# Substitutions in a Nanobody Against a C40 Family Peptidase

The target is a C40 family peptidase from Pseudomonadota, and the binder is a nanobody.

Target sequence: MPQAIPDWAADFVGLPFRVGGRDRSGLDCWGLLVVVLQERFGLDVPVFDGIDFAGDRDRGSIAQFMAEHMDNWIEVPVGQEQPGDGILLRMMGHPVHVGVVVARGWMLHIEQGIDACLERYDGPQWRRRVIGFYRYYVG

Starting nanobody, the first parent sequence, with each chain numbered sequentially: QVQLQESGGGLVQAGGSLRLSCAASGNIFFIYEMGWYRQAPGKEREFVAGITPLDTDYADSVKGRFTISRDNAKNTVYLQMNSLKPEDTAVYYCAAYSVLTEKWYWGQGTQVTVSS

Predicted complex (target, then binder):
Amino acid sequence: MPQAIPDWAADFVGLPFRVGGRDRSGLDCWGLLVVVLQERFGLDVPVFDGIDFAGDRDRGSIAQFMAEHMDNWIEVPVGQEQPGDGILLRMMGHPVHVGVVVARGWMLHIEQGIDACLERYDGPQWRRRVIGFYRYYVG
Amino acid sequence: QVQLQESGGGLVQAGGSLRLSCAASGNIFFIYEMGWYRQAPGKEREFVAGITPLDTDYADSVKGRFTISRDNAKNTVYLQMNSLKPEDTAVYYCAAYSVLTEKWYWGQGTQVTVSS
Repeated sequence: MPQAIPDWAADFVGLPFRVGGRDRSGLDCWGLLVVVLQERFGLDVPVFDGIDFAGDRDRGSIAQFMAEHMDNWIEVPVGQEQPGDGILLRMMGHPVHVGVVVARGWMLHIEQGIDACLERYDGPQWRRRVIGFYRYYVG
Repeated sequence: QVQLQESGGGLVQAGGSLRLSCAASGNIFFIYEMGWYRQAPGKEREFVAGITPLDTDYADSVKGRFTISRDNAKNTVYLQMNSLKPEDTAVYYCAAYSVLTEKWYWGQGTQVTVSS
């Protein structure tokens, strides 16, 4: 797995946040994952139109929705994650946030109030929030 | 609902070893933390060891003697207990925290008895 951030990851840095966003004009966390996997990896993951991952006042409902729609995702053991794998994170008081792995220790993600950016998932800010890594497969 | 099934408890001589296992089943998506707690007669339940995706943690009383691990499927956690002492005698409980339900789930417990 590459340790340096690949050049293609920069193509997504700075994309704007939009509630429920699913394209390059505005994304929420799930939208960023969808766009990256489609554009870079040729994977057509479920878009979940109409689902607001960032602004949903019932976070348990979003977590339950995700649990019910993981049919084409396999869990990847820690240390075996690869570029294009999804990373699932807990937020303070809320169960779900997502990003995409781009290199060893690095993710692309976006949340309300920031543009898409690169962050360390194994650094102090995110280390204790990682729930797991997941790889999409075409069934 | 998450169900936890402990195994591997029993009677062992001081200085010996035991390996506890805990298998999780049911609605296990988003299990964030798994771990072990213990309760000796007349005492409060105390933390022994915990494991999250990136970290492990241990009570001071067991550091260097006990090792927590998790298999690649994340459905089973183990506690390798070495250099056992009579004061390790307790019922050992497996625990799991689900971010989906925001609840801790507990097993029924398994007895560990360390004789001198």

Every structure and every binding outcome described here is a computational prediction; none has been measured.

## 1. Tryptophan in place of Asn27, arginine in place of Asp55

This variant carries two substitutions, tryptophan in place of Asn27 in CDR1 and arginine in place of Asp55 in CDR2. By the model it is far less likely to bind than the parent sequence, which stays unchanged. In the parent, Asn27 has no steady contact with the target, while Asp55 lies against the target's Arg127 and Arg128 and forms salt bridges with both. The variant has no reliably predicted placement on the target, so its new contacts cannot be read. A likely factor is charge: arginine at 55 would put a positive group where the target is already positive. Because the two substitutions came together, the share of each remains open.

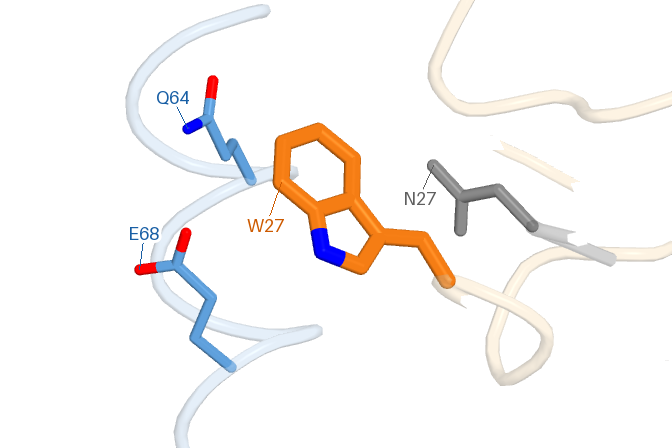
Tryptophan in place of Asn27, with the old side chain in gray, the new one in orange and the target's Gln64 and Glu68 in blue. Each close-up shows one of several predicted models, with close polar atoms joined by dashes; the discussion ignores those that don't recur across predictions.

## 2. Aspartate in place of Leu54, methionine in place of Leu100

Here aspartate replaces Leu54 in CDR2 and methionine replaces Leu100 in CDR3. Predicted binding is greatly reduced, and the parent sequence is kept. Leu54 sits against the target's Val78, Asp122, Arg127 and Val130, and its backbone hydrogen-bonds to Arg127. Leu100 rests on the target's Ala63 and Gln64. Neither set of contacts can be traced in the variant, whose position on the target is not predicted with confidence. Aspartate may suit position 54 poorly because it brings a negative charge close to the target's Asp122 and gives up a nonpolar side chain. This pair cannot show whether methionine at 100 helps or harms.

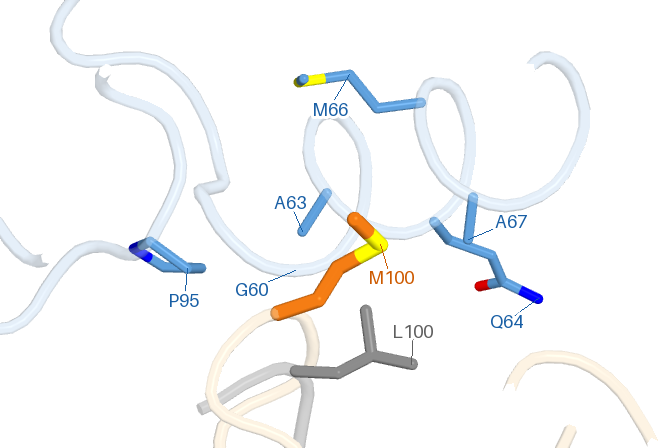
Methionine in place of Leu100, near the target's Ala63, Gln64, Met66 and Ala67.

## 3. Isoleucine in place of Leu54, phenylalanine in place of Asp55

The next variant changes two neighbors in CDR2, with isoleucine in place of Leu54 and phenylalanine in place of Asp55. Computed binding goes down sharply, so neither substitution is carried forward. The parent's Leu54 makes nonpolar contacts and a backbone hydrogen bond, while Asp55 pairs its negative charge with the target's Arg127 and Arg128. Phenylalanine has no charge with which to form those salt bridges, which probably contributes to the loss. Isoleucine is as nonpolar as leucine but branches differently, and its own effect is hidden by the change beside it. The model settles on no dependable arrangement for this variant.

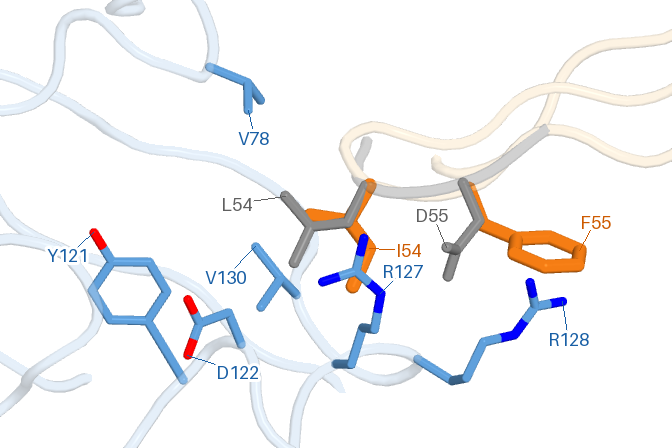
Isoleucine in place of Leu54 and phenylalanine in place of Asp55, laid onto the earlier design's pose, with the target's Val78, Asp122, Arg127, Arg128 and Val130.

## 4. Asparagine in place of Leu54

This variant has a single substitution, asparagine in place of Leu54. It is much less likely to bind, by the model, and the parent sequence stands. With nothing else altered, the drop belongs to position 54. Leucine offers a nonpolar side chain to the target's Val78 and Val130 and also touches Asp122 and Arg127. Asparagine is polar and a poor match for the two valines, which may be why the interface is no longer predicted with confidence.

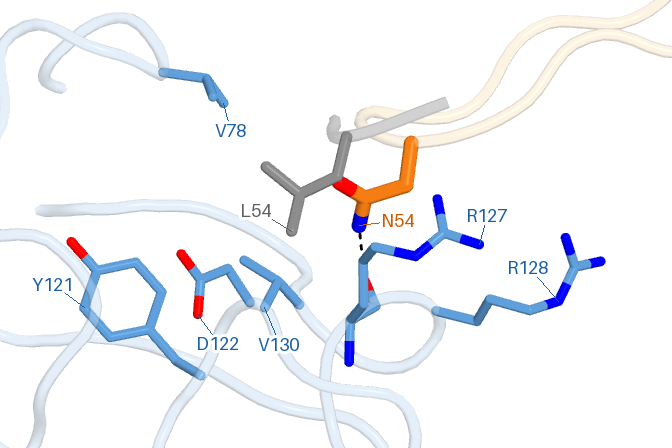
Asparagine in place of Leu54, beside the target's Val78, Asp122, Arg127 and Val130.

## 5. Serine in place of Phe30

Serine now takes the place of Phe30 in CDR1. Predicted binding falls by a large margin, and Phe30 is retained. In the parent sequence this phenylalanine lies against the target's Ala63, Met66, Ala67 and Leu88, a wholly nonpolar group. Serine is small and polar, so it can cover little of that surface; this probably accounts for much of the loss. No trustworthy placement of the variant is available to show what serine touches instead.

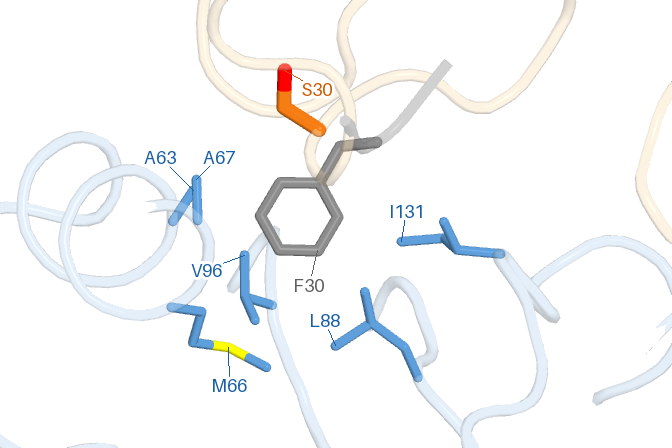
Serine in place of Phe30, near the target's Ala63, Met66, Ala67 and Leu88.

## 6. Valine in place of Leu54

Valine in place of Leu54 is the only substitution in this variant. Computed binding again goes down by a large amount, and leucine stays in the parent sequence. Valine is nonpolar, so the result suggests that nonpolar character alone is not enough here. It is also smaller than leucine, and may reach less of the surface formed by the target's Val78, Asp122, Arg127 and Val130. That remains an inference, since the variant's contacts are not confidently predicted.

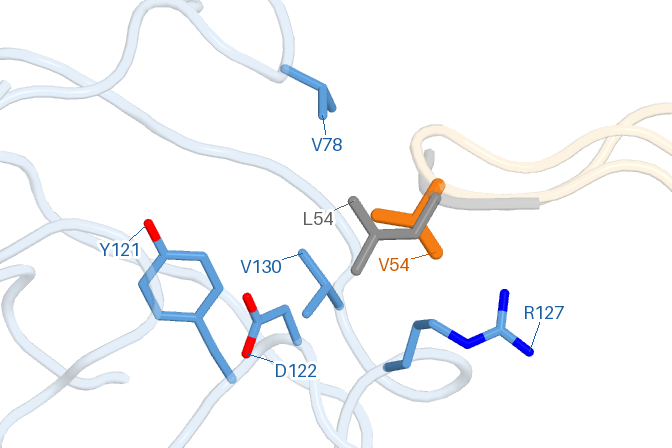
Valine in place of Leu54, with the target's Val78, Asp122, Arg127 and Val130.

## 7. Valine in place of Leu100

This variant places valine in place of Leu100 in CDR3. It is more likely to bind, by the model, and becomes the new parent sequence. Valine keeps the same two contacts as leucine, with the target's Ala63 and Gln64, so a smaller nonpolar side chain is evidently accommodated. Other contacts shift: the binder's Phe30 gains Met70 and Tyr134 but loses Ala63, and Asp55 loses its salt bridge with Arg128. The gain may come from the broader reach of Phe30, though the mixed changes do not settle the matter.

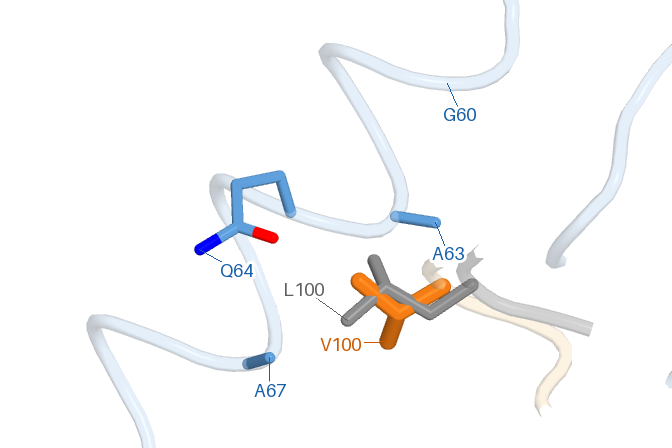
Valine in place of Leu100, beside the target's Ala63 and Gln64.

## 8. Alanine in place of Pro53, isoleucine in place of Thr56

Two CDR2 substitutions are combined here, alanine in place of Pro53 and isoleucine in place of Thr56. Predicted binding is improved, and both are carried forward. Pro53 touches the target's Val130 and Ile131; Ala53 keeps only Val130. Position 56 has no steady target contact before or after. The visible gains lie nearby, where the binder's Asp55 and Asp57 both form salt bridges with the target's Arg128. These added pairings of opposite charge may explain the improvement, but the variant does not show which substitution brings them about.

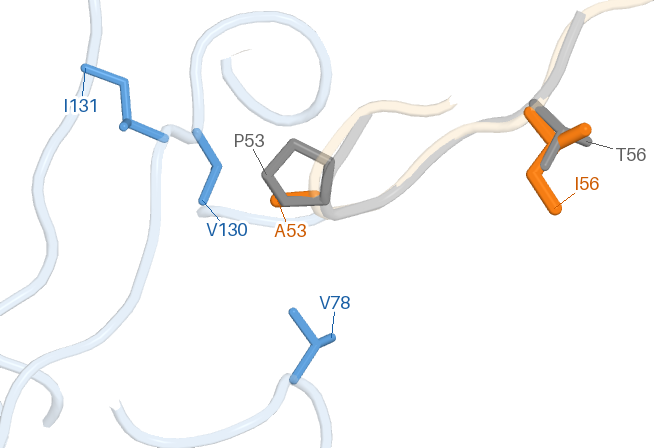
Alanine in place of Pro53 and isoleucine in place of Thr56, near the target's Val78, Val130 and Ile131.

## 9. Lysine in place of Leu54

With the updated parent sequence, lysine is placed at position 54 instead of leucine. The variant is far less likely to bind, according to the model, and is set aside. Leu54 now touches the target's Tyr121 as well as Val78, Asp122, Arg127 and Val130, and keeps its backbone hydrogen bond to Arg127. Lysine is long enough to cover a similar area, but it carries a positive charge toward Arg127, a plausible source of repulsion. The nearby Asp122 does not appear to compensate, and no confident interface is predicted.

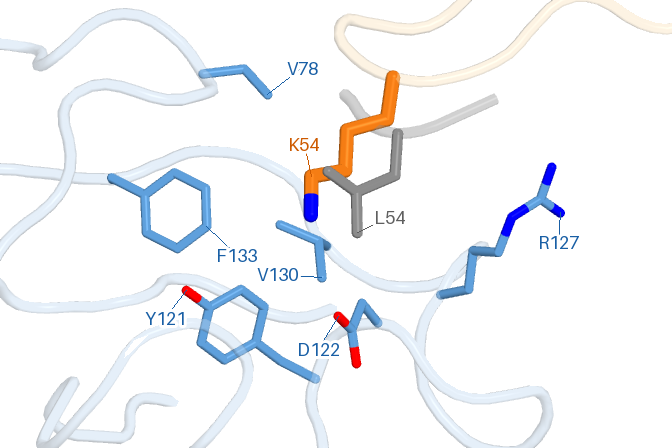
Lysine in place of Leu54, with the target's Val78, Tyr121, Asp122, Arg127 and Val130.

## 10. Tryptophan in place of Phe30

Tryptophan in place of Phe30 exchanges one aromatic side chain for a larger one. Computed binding drops steeply, and the parent sequence does not change. This time the contacts can be read. Trp30 still lies against the target's Met66, Ala67 and Leu88, and its side chain hydrogen-bonds to the backbone of Ala63, but the contacts with Met70 and Tyr134 are gone. In CDR2, Asp55 loses its packing against Arg127 and Arg128 and its salt bridge with Arg128. The larger ring system may fit only by disturbing the rest of the interface, at a cost one new hydrogen bond does not repay.

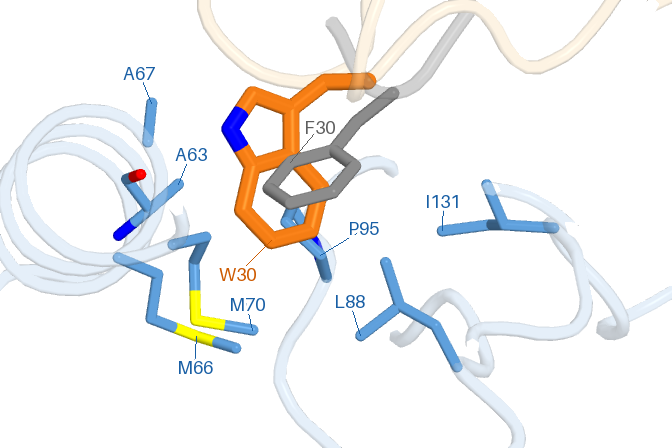
Tryptophan in place of Phe30, near the target's Ala63, Met66, Ala67, Met70 and Leu88.

## 11. Serine in place of Phe29

Next to that position, serine replaces Phe29 in CDR1. Predicted binding is essentially unchanged, so the substitution is not adopted. Phe29 touches the target's Ala67 and Met70, whereas Ser29 keeps only Ala67. Elsewhere the binder's Val100 gains a contact with Ala63, which may offset the loss. Position 29 thus appears more tolerant than position 30, where serine was costly.

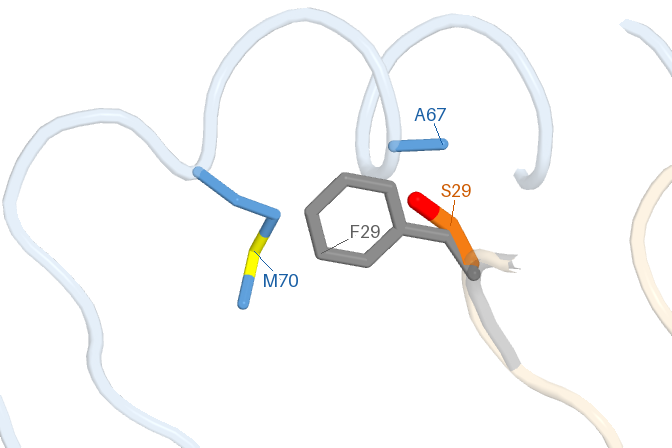
Serine in place of Phe29, beside the target's Ala67 and Met70.

## 12. Aspartate in place of Val99

Aspartate in place of Val99 brings a negative charge into CDR3. By the model, the variant is much less likely to bind, and valine remains. Val99 rests on the target's Arg90 and Ile131. Asp99 does form a salt bridge with Arg90, but it gives up Ile131, a nonpolar partner poorly suited to a charged side chain. Further losses appear at a distance: Phe30 no longer touches Tyr134, Asp55 no longer lies against Arg128, and Asp57 loses its salt bridge with Arg128. The new salt bridge apparently does not make up for these.

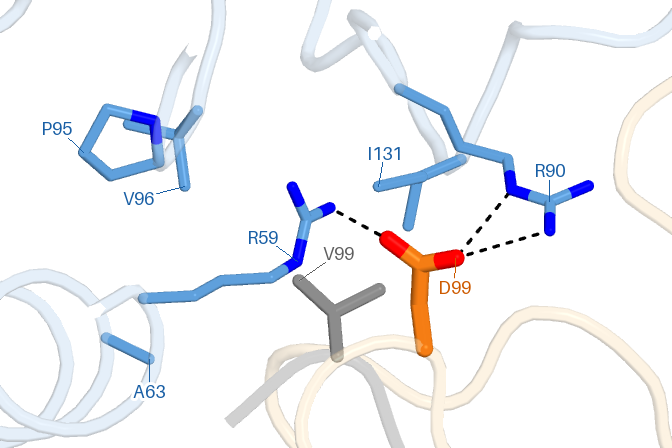
Aspartate in place of Val99, with the target's Arg90 and Ile131.

## 13. Glycine in place of Ala53

Glycine in place of Ala53 removes the small side chain at this CDR2 position. Predicted binding is reduced, plainly though less drastically than in many earlier variants, and Ala53 is kept. Alanine lies against the target's Val130, while glycine makes only marginal contact with it. The lost nonpolar methyl group is a reasonable explanation. A new contact between the binder's Val100 and the target's Ala63 does not rescue the variant.

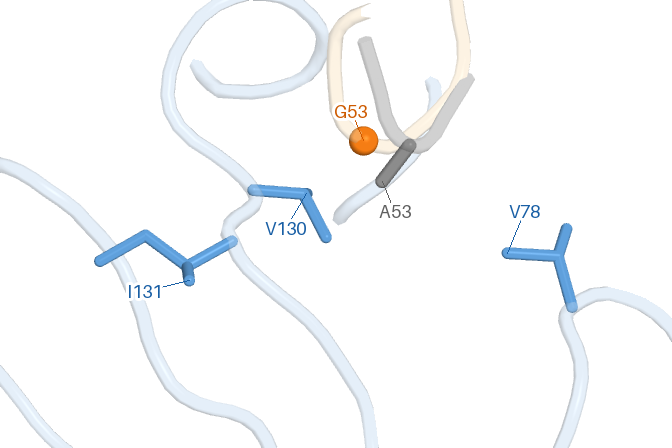
Glycine in place of Ala53, near the target's Val78, Val130 and Ile131.

## 14. Methionine in place of Tyr32, glycine in place of Leu54

This variant joins methionine in place of Tyr32 in CDR1 with glycine in place of Leu54 in CDR2. Computed binding goes down greatly, and neither substitution is retained. Tyr32 touches the target's Arg90, Arg128, Arg129, Val130 and Ile131, and its side chain hydrogen-bonds to the backbone of Arg128. Methionine cannot supply the hydroxyl group of tyrosine, and glycine removes the whole leucine side chain. Either could contribute, but since Leu54 has proved sensitive by itself, the effect at Tyr32 cannot be separated. The variant's own contacts are too uncertain to interpret.

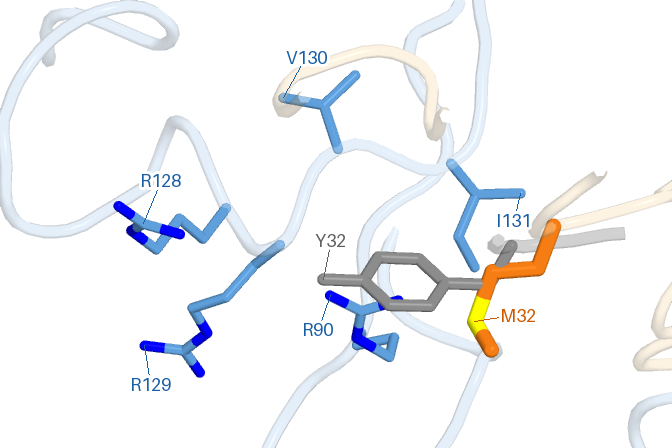
Methionine in place of Tyr32, beside the target's Arg90, Arg128, Arg129, Val130 and Ile131.

## 15. Leucine in place of Phe29

Leucine in place of Phe29 trades an aromatic side chain for a smaller, nonpolar one. The variant is more likely to bind, by the model, and becomes the parent sequence. Leu29 touches the same target residues as Phe29, Ala67 and Met70, and no other contact is seen to change. The contacts therefore do not explain the improvement.

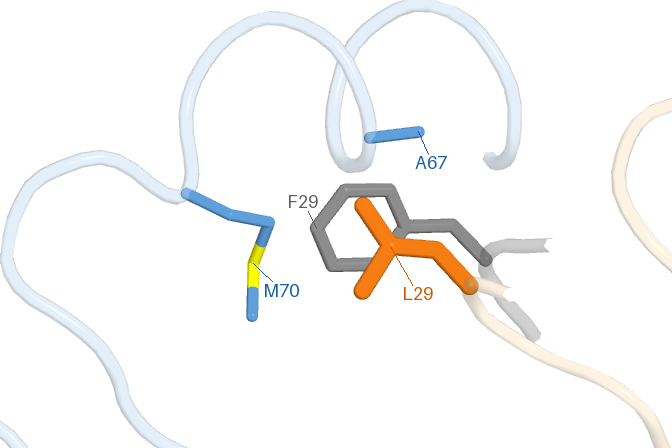
Leucine in place of Phe29, with the target's Ala67 and Met70.

## 16. Glutamate in place of Leu54

Glutamate in place of Leu54 puts a negative charge at the CDR2 position. Predicted binding is strongly reduced, and the parent sequence keeps its leucine. Leu54 touches the target's Tyr121, Asp122, Arg127 and Val130, with its backbone hydrogen-bonded to Arg127. Glutamate might be expected to attract Arg127, yet it also faces the negative Asp122 and loses leucine's nonpolar character. The model finds no dependable placement for it.

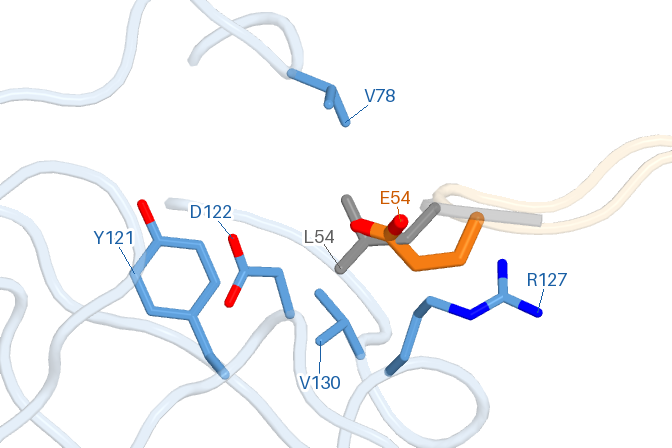
Glutamate in place of Leu54, near the target's Val78, Tyr121, Asp122, Arg127 and Val130.

## The resulting design

The best design overall is the parent sequence left after these comparisons. It combines leucine at 29, alanine at 53, isoleucine at 56 and valine at 100, and its predicted binding is far better than that of the starting nanobody.

Final nanobody: QVQLQESGGGLVQAGGSLRLSCAASGNILFIYEMGWYRQAPGKEREFVAGITALDIDYADSVKGRFTISRDNAKNTVYLQMNSLKPEDTAVYYCAAYSVVTEKWYWGQGTQVTVSS

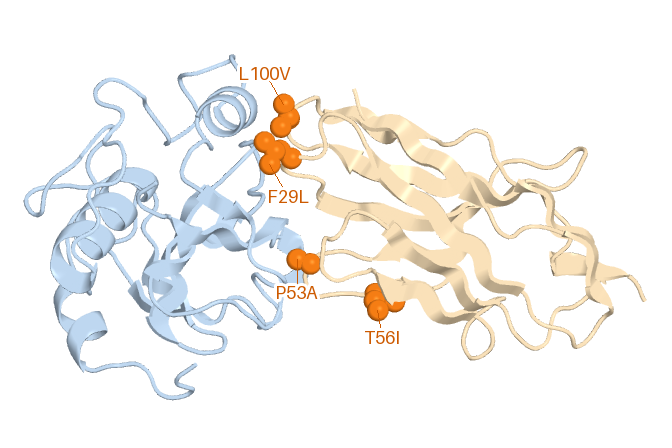
The whole final complex, with the target in pale blue, the binder in pale orange and the side chains that differ from the start as orange spheres.

## What this target wants from a binder

The predictions favor leucine at position 54 above all. Asparagine, valine, lysine and glutamate each fail there alone, so the site seems to need leucine's size as well as its nonpolar character. Aspartate, isoleucine and glycine were tried only alongside other changes, and their separate effects are less certain.

In CDR1, phenylalanine is favored at 30, against the target's Met66, Ala67, Met70, Leu88 and Tyr134; serine and tryptophan both cost heavily. Position 29 is more forgiving, with leucine preferred and serine about equal to phenylalanine. Tyr32 is worth keeping for its contacts with the target's arginines, although its importance has not been isolated.

The target's Arg127 and Arg128 call for negative charge, supplied by Asp55 and Asp57. Replacing Asp55 with arginine or phenylalanine accompanied large losses, but always together with another substitution. Negative charge is not welcome everywhere: at 99, valine is favored over aspartate despite the nearby Arg90.

Small nonpolar side chains suit two further positions. Valine is preferred to leucine at 100, and alanine to glycine at 53. The advantage of alanine over proline is less certain, because it arrived together with isoleucine at 56. Overall, the predictions favor protecting Leu54 and Phe30, keeping the aspartates facing the arginines, and making modest changes in size around them.